Designing a minibinder for CheW

The target is CheW, a chemotaxis protein from a Desulfobacteraceae bacterium. Its site combines a hydrophobic surface around Phe62, Phe118, Ile121 and Phe124 with exposed strand backbone near Leu15 and Thr135.

Target sequence: MNQKAFLIFSIDDLLYALSVMDVKHIIRSVAITPLSDAPDLMTGILNMGGSFIPVIDIRRQFNLSPKALQVSDRFIIADACGYTIAFIADTIEGVVELSREPLFGDLLPADIVSSTLFPDIEKFIVGVSQFNNRTVLIYDINTLFPEEEIRLATEALTTNQIEEPA

The starting binder has 76 residues and three helices: QIKKWSIKSIKKRFQFKFLIDLQRYLQKSFNKNGGDIQPVVEEVKKELKKLAKIYSKELEAYLKSGGDDSVFLRLQ

The two are predicted to dock like this:
């Protein structure tokens, strides 16, 4: 296990990093099957050789403007909260070794984390680093998305209720 | 109407909007200070306190209003 290697990707103007150990695949843009009544954060379903994977709307999670799927986009398939999920990035910048030493760890003082809005904010960011003079926040995939919604979406697809394959 | 029934999900959306703004302020301050981290820390601490206050008010307003999603767009 190489816990110092990170996948760096972009969404709009910002760089994000995830441990490469949590990333299963990176694939080209493919069609998403829409799913009515899906959890708020789900865009739909990705079919990878008969395996159905929920596609999580990372832009909605970050309150970014919606964006139509583009040919240049990439799907990141990752393990989150014990489930396999997918989400879409604008670009893949690469896999790099980053120092895990938080450069901006001092930016999250205790008085900020005691606020009503920001309890546990330090659990979302594993570290902060720089990549080509751009700030990169290193996220923990297990806190990046609401676990409850991932579980419900995944259970609906792998469910005790298997009416489609029938 | 069902799409706003998860208070945990709403709170997490506000937290991530805050993190996006923080990252933008970090980058802006870093560029302004020529890559020097010391002034960045002090500038971002000030902005962080201002943003926390704004976002706390917006979250309270959102919860009281019954969930008008336009609040999220105003924080861009």
């Amino acid at each position: 296990m190489n816990q110092k290697a990170f996948l760096i990707f972009s969404i709009d103007d910002l760089l994000y990093a995830l441990s490469v150990m949590d990333v299963k695949h990176i694939i080209r843009s493919v069609a998403i099957t829409p799913l009515s009544d899906a959890p708020d954060l789900m865009t739909g379903i990705l079919n990878m050789g008969g395996s159905f994977i929920p596609v999580i709307d990372i832009r909605r999670q970050f309150n970014l403007s919606p964006k139509a799927l583009q040919v240049s986009d990439r799907f990141i398939i990752a393990d989150a909260c014990g489930y396999t999920i997918a989400f879409i990035a604008d670009t893949i910048e690469g896999v790099v070794e980053l120092s895990r030493e938080p450069l901006f760890g001092d930016l999250l003082p205790a008085d900020i984390v005691s606020s009503t809005l920001f309890p546990d904010i330090e659990k979302f960011i594993v570290g902060v680093s720089q990549f080509n003079n751009r700030t990169v926040l290193i996220y923990d995939i297990n806190t990046l998305f609401p676990e409850e919604e991932i579980r419900l979406a995944t259970e609906a697809l792998t469910t005790n209720q298997i009416e489609e394959p029938a | 109407q069902i799409k706003k029934w998860s208070i945990k999900s709403i709170k997490k959306r506000f937290q991530f909007k805050f993190l996006i703004d923080l990252q933008r302020y970090l980058q802006k301050s870093f560029n302004k200070n020529g890559g020097d981290i010391q002034p960045v820390v002090e500038e971002v601490k000030k902005e962080l306190k201002k943003l926390a206050k704004i976002y706390s008010k917006e979250l309270e307003a959102y919860l009281k209003s019954g969930g008008d999603d336009s609040v999220f767009l105003r924080l861009q």

All structures and binding outcomes here are computed, not measured. Every substitution is in the binder, and each mutant is compared with the reference, the best design so far.

What do K8P and L26E do? Lys8 has no steady target contact, while Leu26 rests against CheW's Leu107 and Thr135.

Prediction: Affinity decreases, and no reliable pose emerges. Proline may disrupt the first helix, and glutamate brings charge to a largely nonpolar contact. Both are dropped.

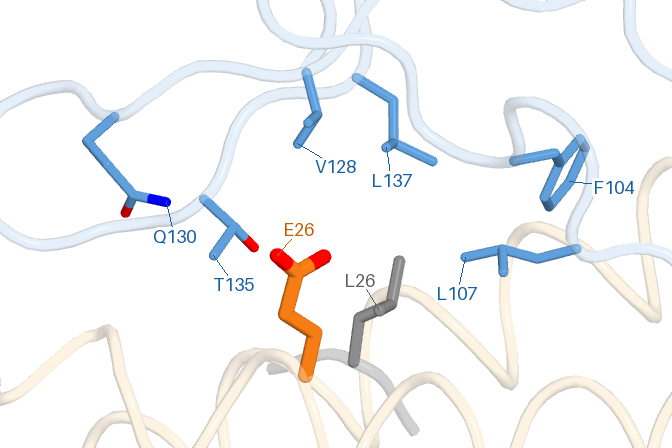
L26E near target Leu107 and Thr135, with the old side chain gray, the new one orange and target residues blue. The close-ups each come from a single predicted structure, whose polar contacts are dashed; a bond that most other predictions lack is treated as absent in the text.

How about L19F with F30I? Leu19 nestles among the target's Ile121, Phe124 and Ile125, and Phe30 lies against its Gln130.

Prediction: The mutant underperforms in silico, with its placement uncertain. A ring may crowd position 19, or isoleucine may cover Gln130 less well. The reference stays.

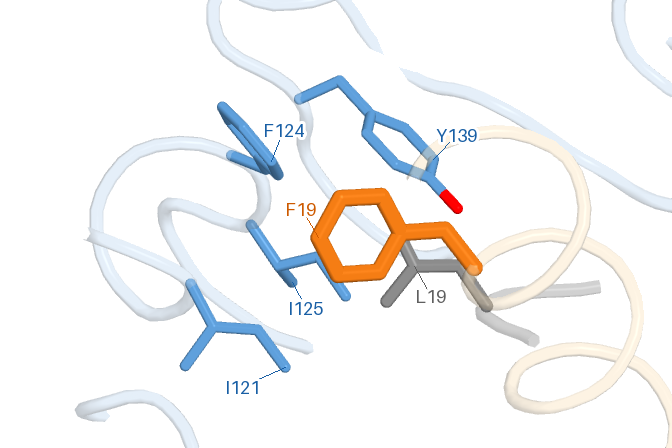
L19F among target Ile121, Phe124, Ile125 and Tyr139.

What follows from F16M, Q27Y and A52M? Phe16 contacts CheW's Gln61, Phe62, Phe124, Tyr139 and Leu144. Gln27 hydrogen-bonds to target Asn133 and Thr135, and Ala52 touches target Phe118.

Prediction: This is a poorer predicted binder, lacking a dependable pose, and is set aside. Losing the Gln27 amide is one plausible cause among the three changes.

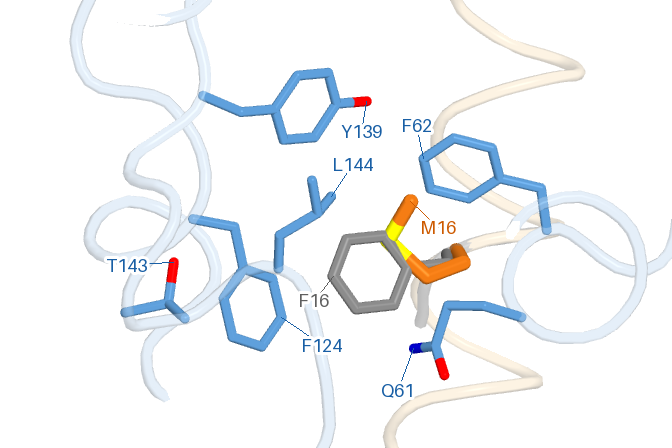
F16M overlaid on the reference pose, near target Phe62, Phe124 and Tyr139.

Do I20R and F72K matter? Ile20 touches the target's Leu14, Tyr16 and Phe62, and Phe72, in the third helix, meets its Asn63.

Prediction: Affinity is essentially unchanged, so the reference stands. Arg20 shifts to target Leu64 and Lys72 makes no lasting contact, suggesting that neither original side chain is indispensable.

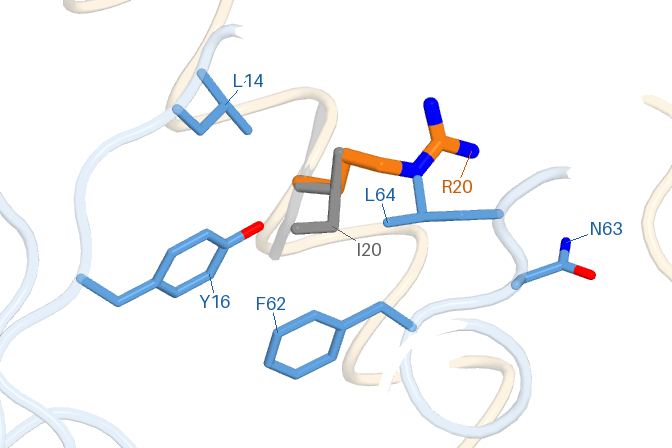
I20R beside target Leu14, Tyr16, Phe62 and Leu64.

What about Q23N and L59K? Gln23 hydrogen-bonds to the backbone of CheW's Leu15 and Thr135. Leu59, in the second helix, touches target Leu117.

Prediction: Affinity decreases and the model cannot settle on a pose. Asparagine may be too short to reach the strands, and lysine puts charge beside a leucine. Neither is kept.

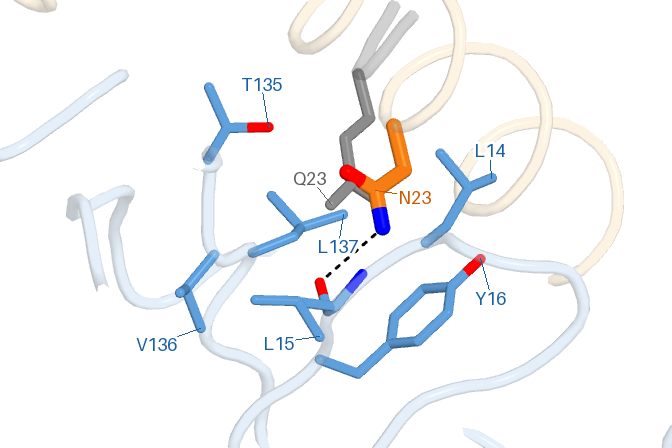
Q23N near target Leu15, Thr135 and Leu137.

How do K12R and R24I fare? Lys12 hydrogen-bonds to the target's Thr143 backbone and touches its Pro146. Arg24 forms a salt bridge with target Asp13 and touches Leu14.

Prediction: The mutant outperforms in silico and becomes the reference. Arg12 adds contact with target Phe124 and a hydrogen bond to the Leu144 backbone, while Ile24 only grazes Leu14. Arginine's reach may help, and the salt bridge appears expendable.

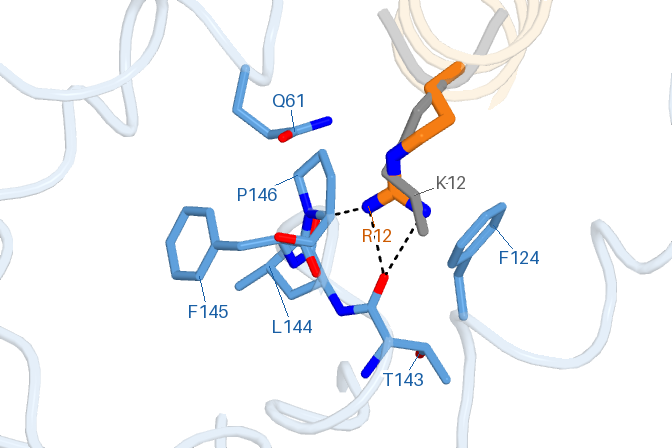
K12R beside target Phe124, Thr143, Leu144 and Pro146.

What comes of Q15F and K45I? Here Gln15 lies against CheW's Phe118, Ile121 and Phe124 and hydrogen-bonds to its Pro119 backbone. Lys45 bonds to the target's Asp106 backbone.

Prediction: Affinity decreases, leaving the reference in place. Phe15 keeps the nonpolar contacts and Ile45 skims target Leu107 and Pro109, but neither side chain can hydrogen-bond, which probably explains the loss.

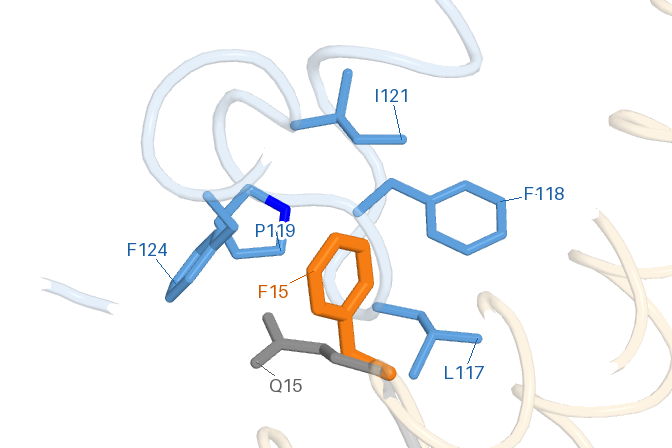
Q15F among target Phe118, Pro119, Ile121 and Phe124.

And F16L, K17M and A52F together? Phe16 occupies the target patch around Phe62 and Phe124, Lys17 brushes target Asn63, and Ala52 now touches target Ile112.

Prediction: This is a better predicted binder, and all three carry forward. Leu16 retains its neighbors apart from Tyr139, Met17 settles against Asn63, and Phe52 spans CheW's Ile112, Ser115 and Phe118. Broader nonpolar coverage may be responsible, though no substitution is isolated.

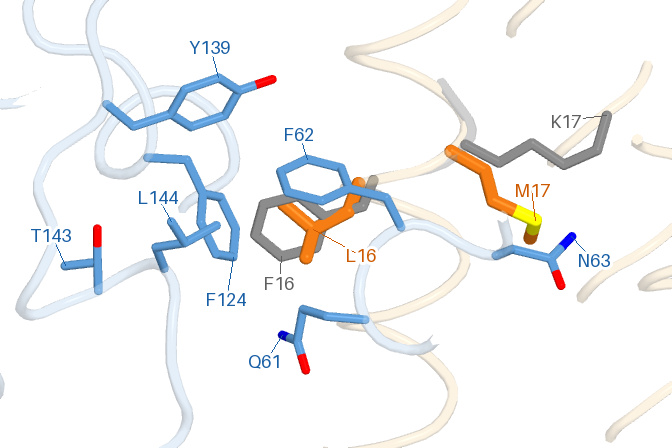
F16L and K17M near target Phe62, Asn63, Phe124 and Tyr139.

What happens with F30M and V41L? Phe30 covers the target's Gln130 and Asn133, and Val41 fits against its Leu103 and Phe104.

Prediction: The pair underperforms in silico and is discarded. Met30 retains only Gln130, and Leu41 makes just glancing contact with target Asp106 and Leu107. The original shapes apparently fit this end of the site more closely.

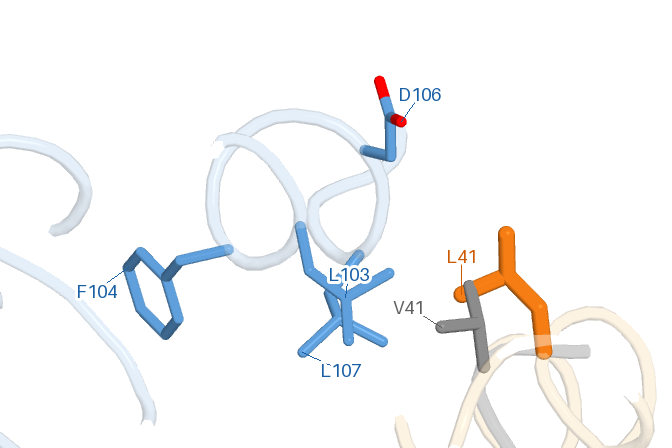
V41L near target Leu103, Phe104, Asp106 and Leu107.

How do R12D and I20R combine? Arg12 bonds to the backbone of CheW's Thr143 and Leu144, while Ile20 contacts its Leu14, Tyr16 and Phe62.

Prediction: Affinity increases, making this the reference. Arg20 hydrogen-bonds to the target's Phe62 and Asn63 backbone, and binder Gln15 switches its backbone partner from Pro119 to Asp120 and Ile121. These bonds may outweigh Asp12 losing arginine's bonds and sitting near the like charge of target Asp120. I20R was neutral alongside F72K, so context seems to matter.

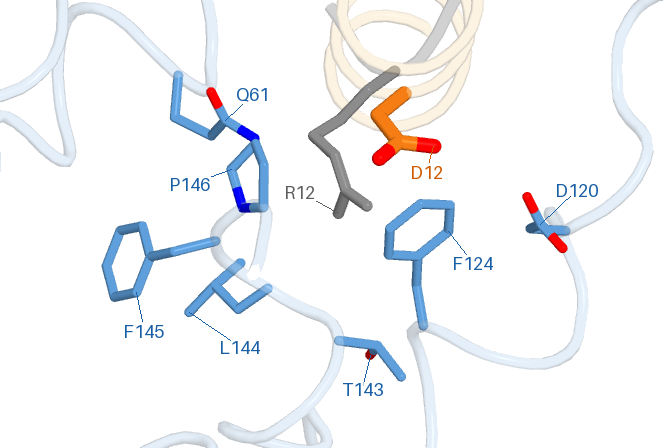
R12D near target Asp120, Phe124, Thr143 and Leu144.

What do Q15A and V71F change? Gln15 bonds to the target's Asp120 and Ile121 backbone, whereas Val71 has no stable target contact.

Prediction: The result is a poorer predicted binder, and the reference holds. Ala15 touches target Phe118, Pro119 and Phe124 without hydrogen-bonding, and Phe71 gains no steady contact. As with Q15F, the missing amide is the likely cost.

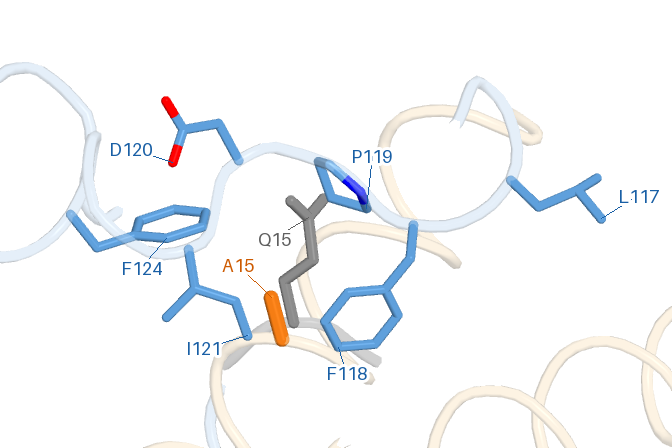
Q15A among target Phe118, Asp120, Ile121 and Phe124.

How about F18N and F72M? Phe18 lies against CheW's Ile112 and Phe118. Phe72 touches target Asn63 and bonds to it through its own backbone.

Prediction: Affinity decreases sharply, with no trustworthy pose, and both are dropped. Since position 72 tolerated lysine earlier, the likelier cause is a small polar asparagine replacing a ring at a hydrophobic contact.

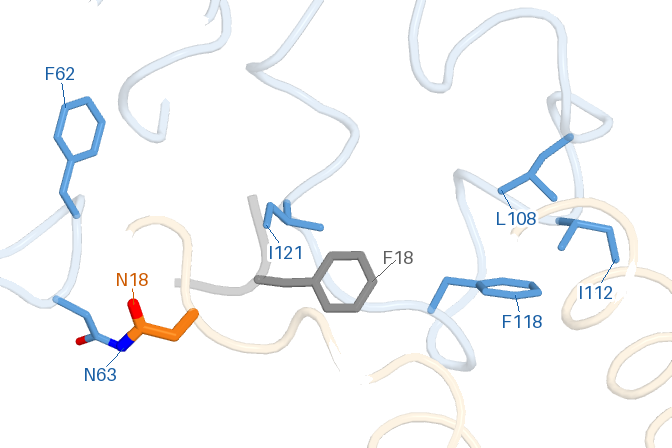
F18N near target Leu108, Ile112 and Phe118.

What is the effect of K3R and F30Y? Lys3, in the opening loop, has no consistent target partner, and Phe30 rests on the target's Gln130 and Asn133.

Prediction: The mutant performs comparably in silico, so the reference remains. Arg3 forms a salt bridge with target Glu149, and Tyr30 adds a hydrogen bond to Asn133. Such peripheral bonds may merely replace bonds to water.

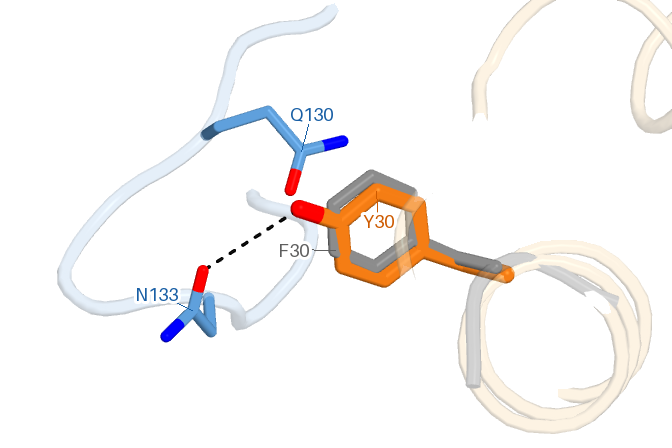
F30Y beside target Gln130 and Asn133.

Do Q1M and W5L make a difference? Gln1 makes no steady target contact, while Trp5 touches and hydrogen-bonds to CheW's Asp40.

Prediction: Affinity holds level, and neither is adopted. Met1 finds no partner, Leu5 still touches Asp40, and binder Arg13 gains a salt bridge to it, perhaps offsetting the lost hydrogen bond.

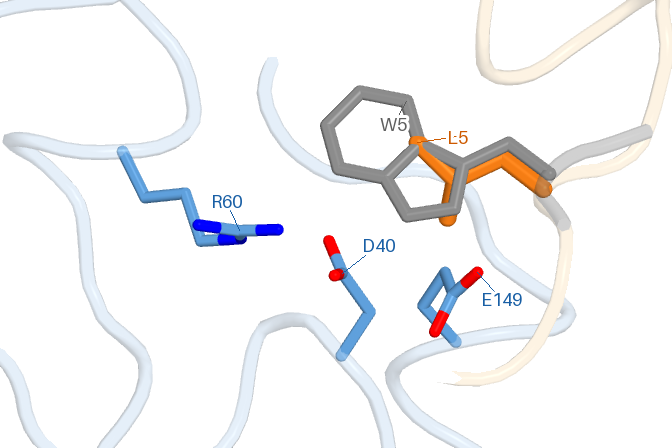
W5L near target Asp40, Arg60 and Glu149.

What if F30Y is paired with K45R? Phe30 contacts the target's Gln130 and Asn133, and Lys45 now lies along its Leu107.

Prediction: This is an equivalent predicted binder, so the reference is retained. Tyr30 bonds to Gln130 and Arg45 to the target's Asp106 and Leu108 backbone, but binder Gln27 loses its bond to Asn133. The added contacts bring no evident net gain.

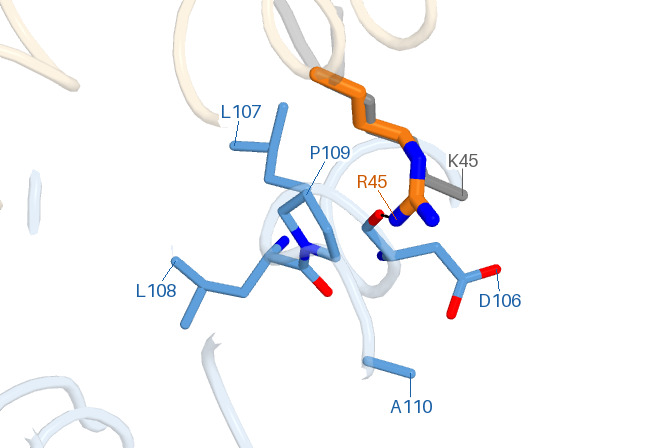
K45R along target Asp106, Leu107, Leu108 and Pro109.

The overall best is the mutant from the R12D and I20R step, a far better predicted binder than the start, with a confidently modelled interface. Relative to the start it carries K12D, F16L, K17M, I20R, R24I and A52F.

Final sequence: QIKKWSIKSIKDRFQLMFLRDLQIYLQKSFNKNGGDIQPVVEEVKKELKKLFKIYSKELEAYLKSGGDDSVFLRLQ

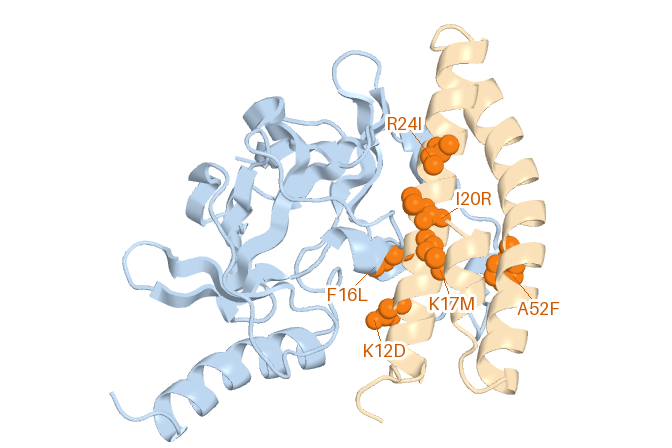
The final complex, with the target pale blue, the binder pale orange and side chains that differ from the start as orange spheres.

What does CheW want from a binder? With the caveat that substitutions always came in groups, the predictions favor a first helix that combines nonpolar contact with bonds to target backbone. Binder Leu16, Phe18 and Leu19 cover the target's Phe62, Ile112, Phe118, Ile121 and Phe124, while Leu26 meets its Leu107. Glutamines at binder positions 15, 23 and 27 supply amides for the backbone around target Asp120, Leu15 and Thr135, and Arg20 reaches that of Phe62 and Asn63.

On the second helix, the predictions favor a ring at 52, valine at 41 and a long basic side chain at 45. Position 30 suits phenylalanine or tyrosine, and position 12 accepts either charge. They argue against removing or shortening the anchoring glutamines, putting polar or charged residues at 18, 26 or 59, enlarging Leu19, or placing proline in the first helix. Extra polar bonds at the rim offer little predicted benefit.